Biochemist: How does a nanobody grip a patch where greasy side chains and exposed backbone lie among charges of both signs? That is the problem posed by this site on a bacterial AMMECR1 domain-containing protein.

The target sequence is: MDILHPPERAFTIEELDPKNYGIIVISETGKQGLLLPDLEGVDTVEQQIMICQRKAGMSNSEKFYLKKFKVDRYPEE

The starting nanobody is: QVQLVESGGGLVQAGGSLRLSCAASGRSISTYSMGWFRQAPGKEREFVAAISASEDSTYYADSVKGRFTISRDNAKNTVYLQMNSLKPEDTAVYYCAALPPSGLMSRRANKYAYWGQGTQVTVSS

This is the structural model for those sequences.
């Protein structure tokens, strides 16, 4: 079970960390993609962004902005 | 696939101003965050300023805050750096750079994929 903290706007790559922060990618047309932090095989911010864009159906030419968030994880079982 | 050419460098007296231009070709830069970096003799390349693709955000190195202004004109496919109150310490080769579409800016040169050849700025005392 994951509890998401309130997202906040991110402006630089240096504010992000795939292990500690999830991201939300928001397009100008309102498409959104979300990815939790600390996912196996997701090691870079660039990977996080690409996956979010794909999940949201964004084109390569769409402008977007990002929010970051932390997650409290509670293992089940 | 993006070519960047800087211009506007030159010799200027301390306290003076210069405006650098970075003309892009090959592709529109409208979805790229853009940055200016500089490298003085004997020093590593350092971050100067960045502007987001949306033009609603800018970020400056502390050493240039309040003196330099980055801007962009997507219709002209061009980025600018207005440099005021220049100091001898600002003497460097200035480079324009483009960050792959990410919606973010970066202070790190290794995040930028496309670079110009640079323009020399020399500030005399």
């Amino acid at each position: 079970m994951d509890i998401l903290h309130p997202p906040e706007r991110a402006f630089t790559i240096e504010e992000l960390d795939p292990k500690n922060y999830g991201i939300i990618v928001i397009s100008e047309t309102g498409k959104q993609g979300l990815l939790l932090p600390d996912l196996e095989g997701v090691d870079t911010v660039e990977q996080q962004i690409m996956i979010c864009q794909r999940k949201a159906g964004m084109s390569n030419s769409e402008k977007f902005y990002l929010k970051k968030f932390k997650v409290d994880r509670y293992p089940e079982e | 696939q993006v070519q960047l050419v800087e211009s506007g460098g030159g010799l200027v007296q301390a306290g003076g101003s210069l405006r650098l231009s970075c003309a892009a070709s090959g592709r529109s830069i409208s979805t790229y965050s853009m940055g200016w970096f500089r490298q003085a003799p004997g020093k590593e390349r350092e971050f100067v300023a960045a502007i987001s693709a949306s033009e609603d955000s800018t970020y400056y190195a502390d050493s240039v805050k309040g003196r330099f202004t980055i801007s962009r004109d997507n219709a002209k496919n061009t980025v600018y750096l207005q440099m005021n109150s220049l100091k001898p310490e600002d003497t460097a080769v200035y480079y324009c750079a483009a960050l792959p579409p990410s919606g973010l800016m970066s202070r790190r040169a290794n995040k930028y994929a496309y670079w110009g050849q640079g323009t020399q700025v020399t500030v005399s005392s």

Structural biologist: Every structure and outcome we discuss is computed, and none rests on a binding measurement. Numbering runs sequentially along each chain, with no antibody scheme. The target offers hydrophobic F11, I13, I49, F64 and L66, acidic E14 and E46, and basic R9 and K63. The nanobody meets it mostly through CDR3.

Biochemist: The first trial is S57H, in the binder's CDR2, where the serine lies against target F11. What happens?

Structural biologist: The variant is about as good a predicted binder as the start. Histidine also rests on F11, so the ring seems to fit without adding anything. The starting design remains the current lead.

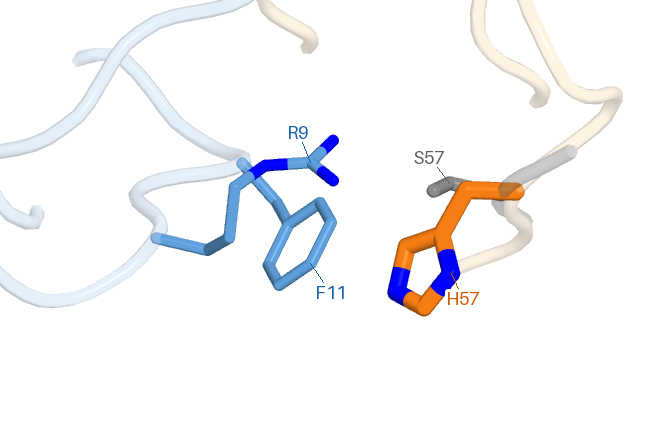
S57H beside target R9 and F11, with the old side chain gray, the new one orange and target residues blue. Throughout, dashed lines are the polar contacts of just the one model drawn; the description keeps to bonds found in a majority of the models.

Biochemist: In CDR3, binder S106 touches target I13 and hydrogen-bonds to E14. What does S106F do?

Structural biologist: It makes a far poorer predicted binder. The complex has no reliable arrangement, so there are no new contacts to interpret. Phenylalanine cannot make the serine's hydrogen bond and is probably too bulky here.

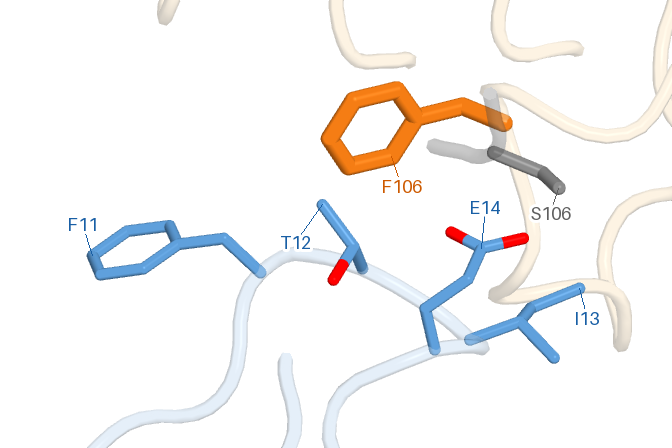
S106F laid onto the earlier design's pose, with target F11, T12, I13 and E14.

Biochemist: And S30W, in CDR1? That serine only grazes target K63.

Structural biologist: This is a poorer predicted binder. Tryptophan does lie against K63, as aromatic rings often do with lysine, and the contacts don't explain the decline. Touching more of the target is no guarantee of improvement.

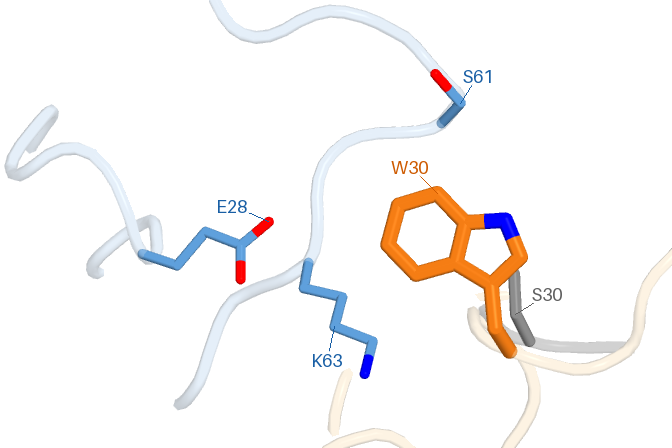
S30W with target E28, S61 and K63.

Biochemist: What about S106G, removing the side chain that meets target I13 and E14?

Structural biologist: The result is a poorer predicted binder. Glycine scarcely reaches either residue. Binder R107 gains a salt bridge to E14, and R108 a backbone hydrogen bond to it, but these apparently cannot replace the serine's hydroxyl and packing. Glycine may also loosen the loop.

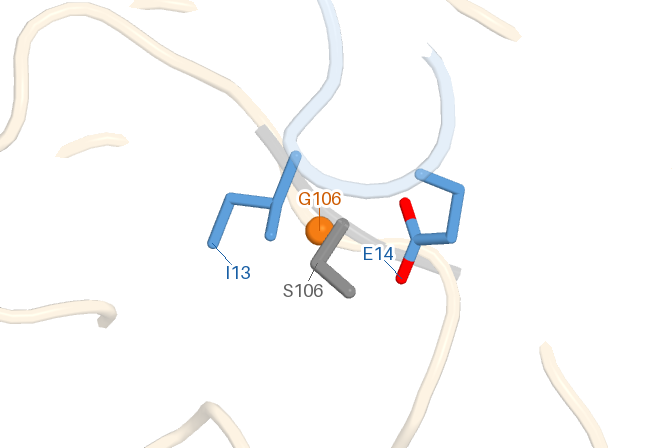
S106G with target I13 and E14.

Biochemist: Binder S102, also in CDR3, sits at the fringe of target I49, F64 and L66. How does S102F fare?

Structural biologist: It too is a poorer predicted binder than the start. The ring reaches target E46 and I49, but binder D56 loses its salt bridge to R9, and binder S106 its contact with I13. Accommodating the ring may shift the nanobody unfavorably.

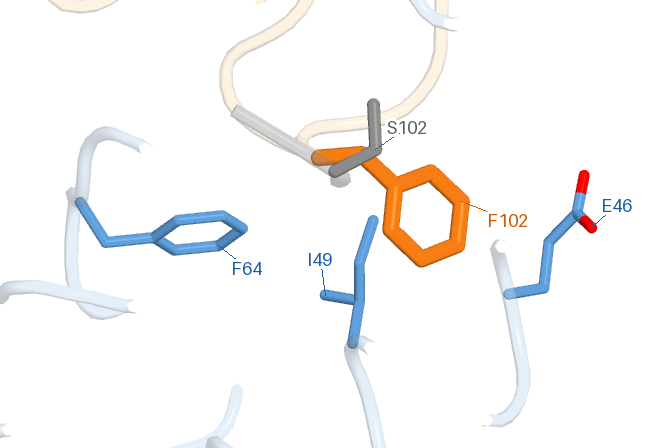
S102F with target E46, I49 and F64.

Biochemist: Next door, binder P101 only brushes target F64. What comes of P101Y?

Structural biologist: That is a better predicted binder, and it becomes the current lead. Tyrosine settles against target I13, E46, I49 and F64, a largely hydrophobic surface suited to a ring. Its neighbors engage too: binder S102 lies along K63 and hydrogen-bonds to the F64 backbone, while G103 forms a backbone-to-backbone hydrogen bond with F64. Removing proline may free the loop to meet that strand. The D56 salt bridge to R9 disappears here as well, so that loss alone need not sink a design.

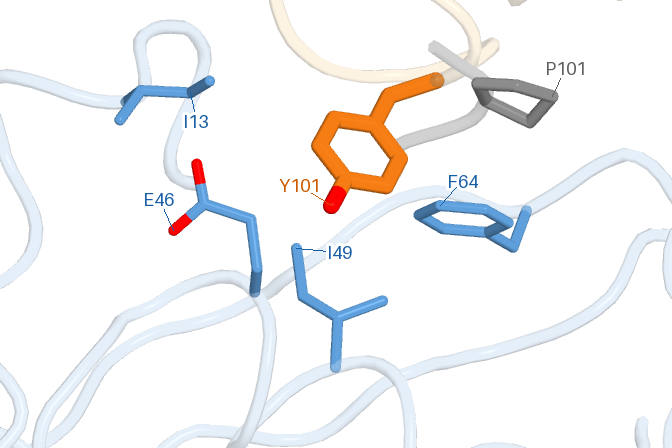
P101Y with target I13, E46, I49 and F64.

Biochemist: With Y101 in place, binder S102 now meets target K63 and the F64 backbone. What about S102T?

Structural biologist: Threonine gives a poorer predicted binder than the current lead. It keeps both interactions, so the contacts offer no explanation. Its branched side chain might strain the loop's conformation.

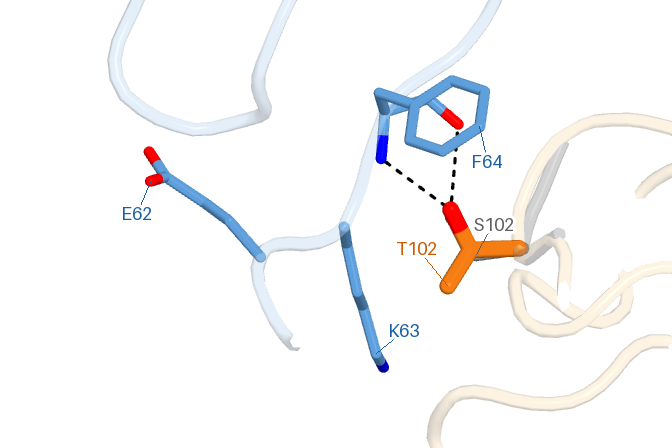
S102T with target E62, K63 and F64.

Biochemist: In CDR2, binder S54 also hydrogen-bonds to the backbone of target F64. What does S54D do?

Structural biologist: It is a comparable predicted binder, and the current lead stays. Aspartate gives up that hydrogen bond and forms a salt bridge with target R9. The exchange looks even, perhaps because an exposed charge pair competes with water.

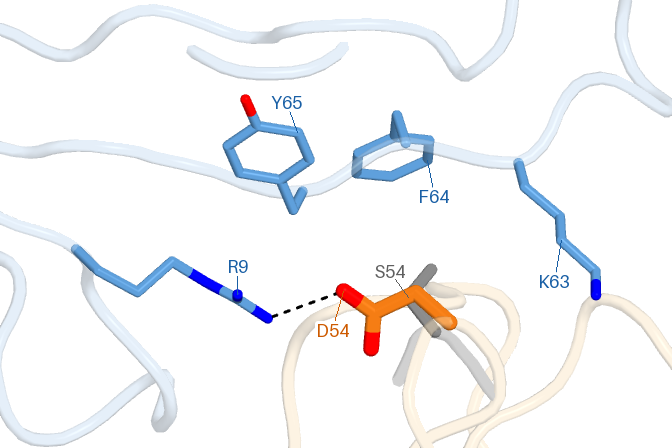
S54D with target R9, K63, F64 and Y65.

Biochemist: Binder L104, in CDR3, nestles among target F11, T12, I13, L16 and L66. And L104W?

Structural biologist: A poorer predicted binder results. Tryptophan keeps I13 and L66 and reaches I49 and F64, but leaves F11, T12 and L16. Although binder Y59 picks up T12, binder L99 loses I13, and Y101 loses I13 and I49. The large ring seems to sit outside leucine's niche and displace its own neighbors.

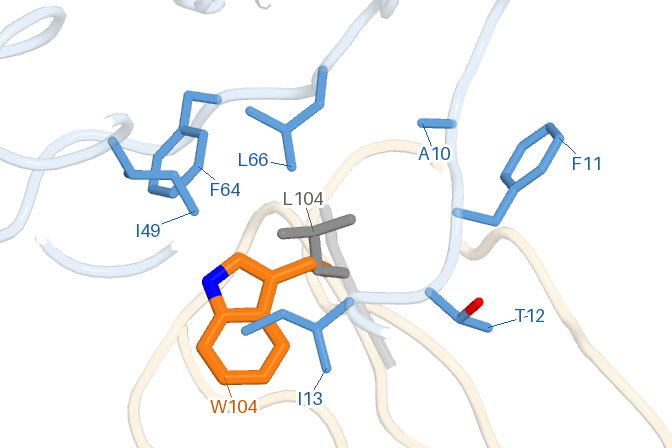
L104W with target A10, F11, T12, I13, I49, F64 and L66.

Biochemist: Back in CDR1, what about S30T, where the serine just skims target K63?

Structural biologist: As a predicted binder, it is level with the current lead and is not kept. Threonine stays just as distant from K63, so its methyl probably has nothing to engage.

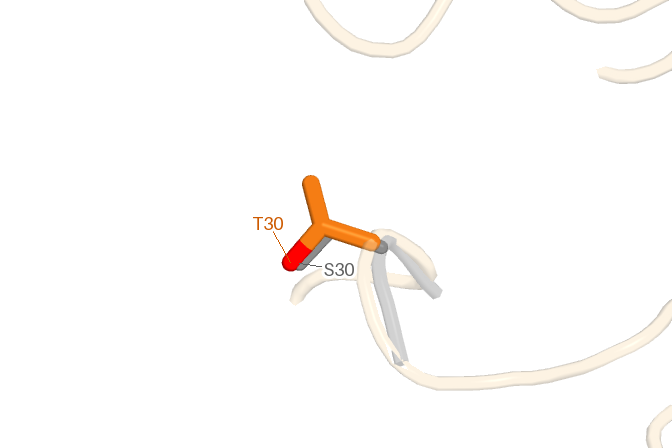
S30T, with no target residue close enough to be drawn.

Biochemist: S54V replaces the binder serine that hydrogen-bonds to the target's F64 backbone. How does that go?

Structural biologist: It yields a better predicted binder, so the current lead now carries P101Y/S54V. Valine makes only glancing contact with target R9, F64 and Y65, but binder A53 gains a backbone hydrogen bond to K63. The benefit may therefore come from how CDR2 sits. Neither valine nor aspartate suffers overall for losing the serine's hydrogen bond, which suggests it is dispensable.

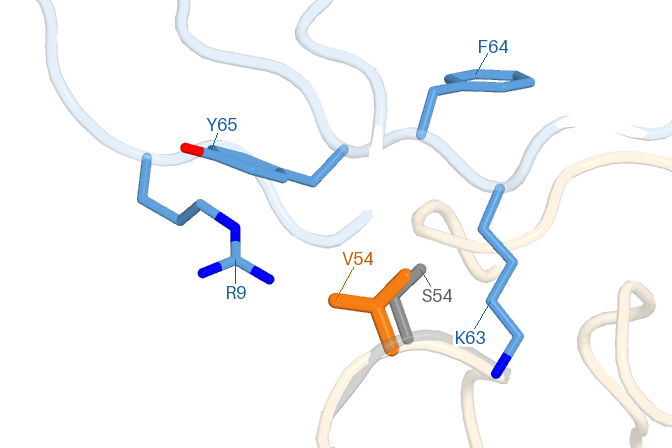
S54V with target R9, K63, F64 and Y65.

Biochemist: And S30T on this background, with the serine still at the margin of target K63?

Structural biologist: Again it is an equivalent predicted binder, and it is not adopted. Threonine hardly reaches K63, and the change in CDR2 seems to give it no new role.

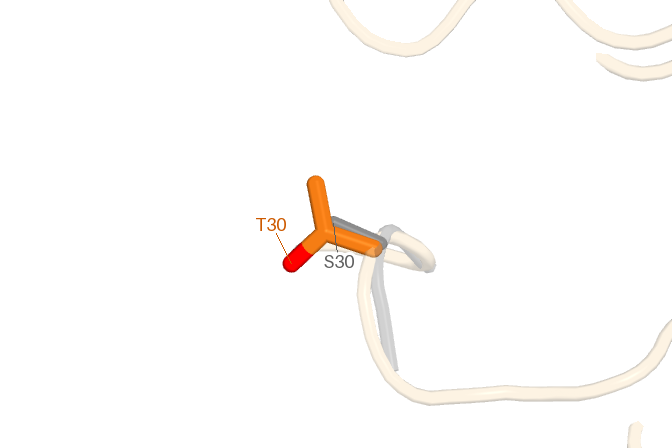
S30T on the P101Y/S54V background, with no target residue near enough to show.

Biochemist: What about S102D? The binder's serine lies along target K63 and bonds to the F64 backbone.

Structural biologist: The variant is a far poorer predicted binder. Aspartate still touches K63, but it hydrogen-bonds to that residue's backbone instead of F64's and makes no salt bridge. Binder A53 loses its bond to K63, and L99 its contact with I13. A carboxylate is costly to strip of water and cannot donate a hydrogen bond as serine does. With phenylalanine and threonine also falling short, this position seems to need a small, neutral, unbranched residue.

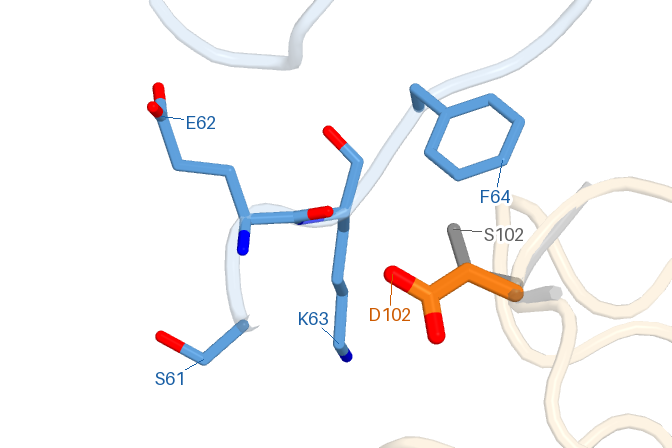
S102D with target S61, E62, K63 and F64.

Biochemist: S106R puts a positive charge where the binder's serine touches target I13 and bonds to E14. What is the outcome?

Structural biologist: This is also a much poorer predicted binder. Arginine touches I13 but does not pair with E14. Binder V54 gains contact with Y65, while L99 and K111 come away from I13, and R108 from E14. Serine probably supplies a short hydrogen bond in a tight space: glycine lacks the hydroxyl, and arginine and phenylalanine appear too large.

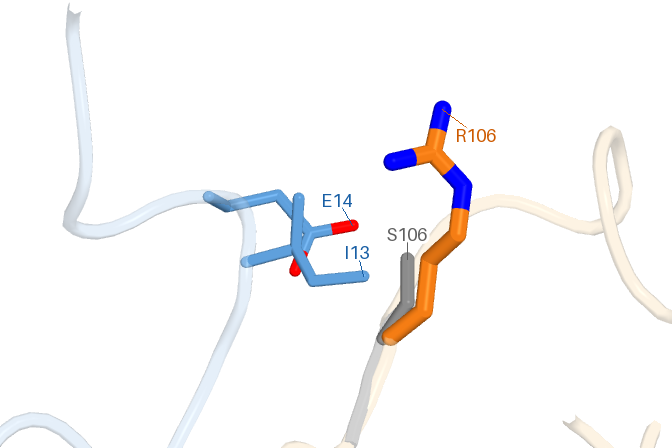
S106R with target I13 and E14.

Biochemist: How about L104H, at the binder leucine surrounded by target F11, T12, I13, L16 and L66?

Structural biologist: Histidine makes a far poorer predicted binder. It touches I13, F64 and L66 but, like tryptophan, gives up F11, T12 and L16, and binder L99 again loses I13. A flat ring seems the wrong shape for this niche, and histidine's polarity likely adds to the cost.

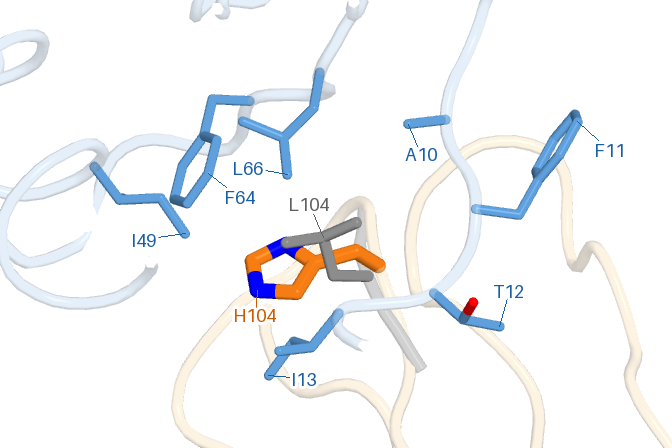
L104H with target A10, F11, T12, I13, I49, F64 and L66.

Biochemist: In the current lead, binder T31 of CDR1 makes only faint contact with target S61 and K63. What does T31L do?

Structural biologist: It is neither a better nor a poorer predicted binder, and it is not kept. Leucine rests against S61, but that polar loop probably offers little hydrophobic surface to bury.

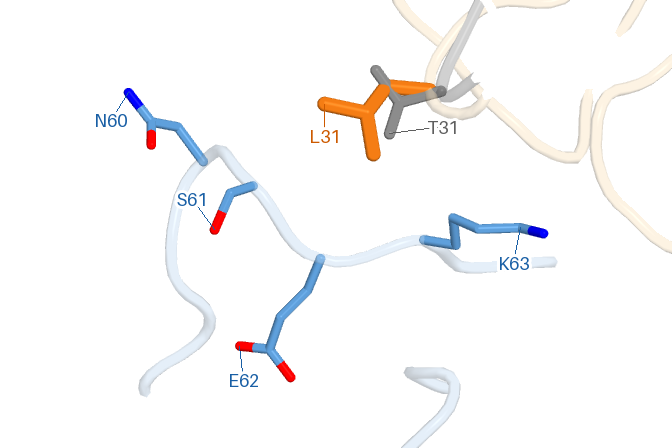
T31L with target N60, S61, E62 and K63.

Biochemist: Which design comes out best overall?

Structural biologist: The one with P101Y/S54V, a far better predicted binder than the start, with a confidently modelled interface.

Its sequence is: QVQLVESGGGLVQAGGSLRLSCAASGRSISTYSMGWFRQAPGKEREFVAAISAVEDSTYYADSVKGRFTISRDNAKNTVYLQMNSLKPEDTAVYYCAALPYSGLMSRRANKYAYWGQGTQVTVSS

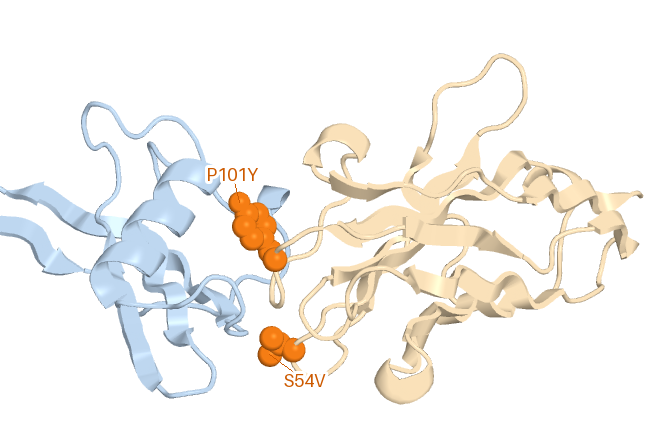
The whole final complex, with the target pale blue, the binder pale orange and the side chains that differ from the start as orange spheres.

Biochemist: So what does this target want from a binder?

Structural biologist: The predictions favor a CDR3 that combines fitted hydrophobic packing with backbone hydrogen bonds. Tyrosine at binder position 101 covers target I13, I49 and F64, and leucine at 104 fills the niche lined by F11, T12, I13, L16 and L66. Binder S102 and G103 bond to the F64 backbone, and M105 to the backbones of F11 and I13. Binder S106 and R107 hold target E14, and K111 pairs with E46. In CDR2, valine is favored at 54, with A53 bonding to target K63 and E55 pairing with R9. Several of these residues were never varied, so their importance is inferred from contacts alone.

The predictions also favor keeping serine at binder positions 102 and 106, and avoiding rings at 104 and tryptophan at 30. A charge placed near an opposite charge brings no gain at 54 and a large predicted loss at 102 and 106. Modest changes at 30, 31 and 57 make little difference. Added bulk is favored at 101, where it finds a hydrophobic surface and its neighbors can still bond to the target's backbone.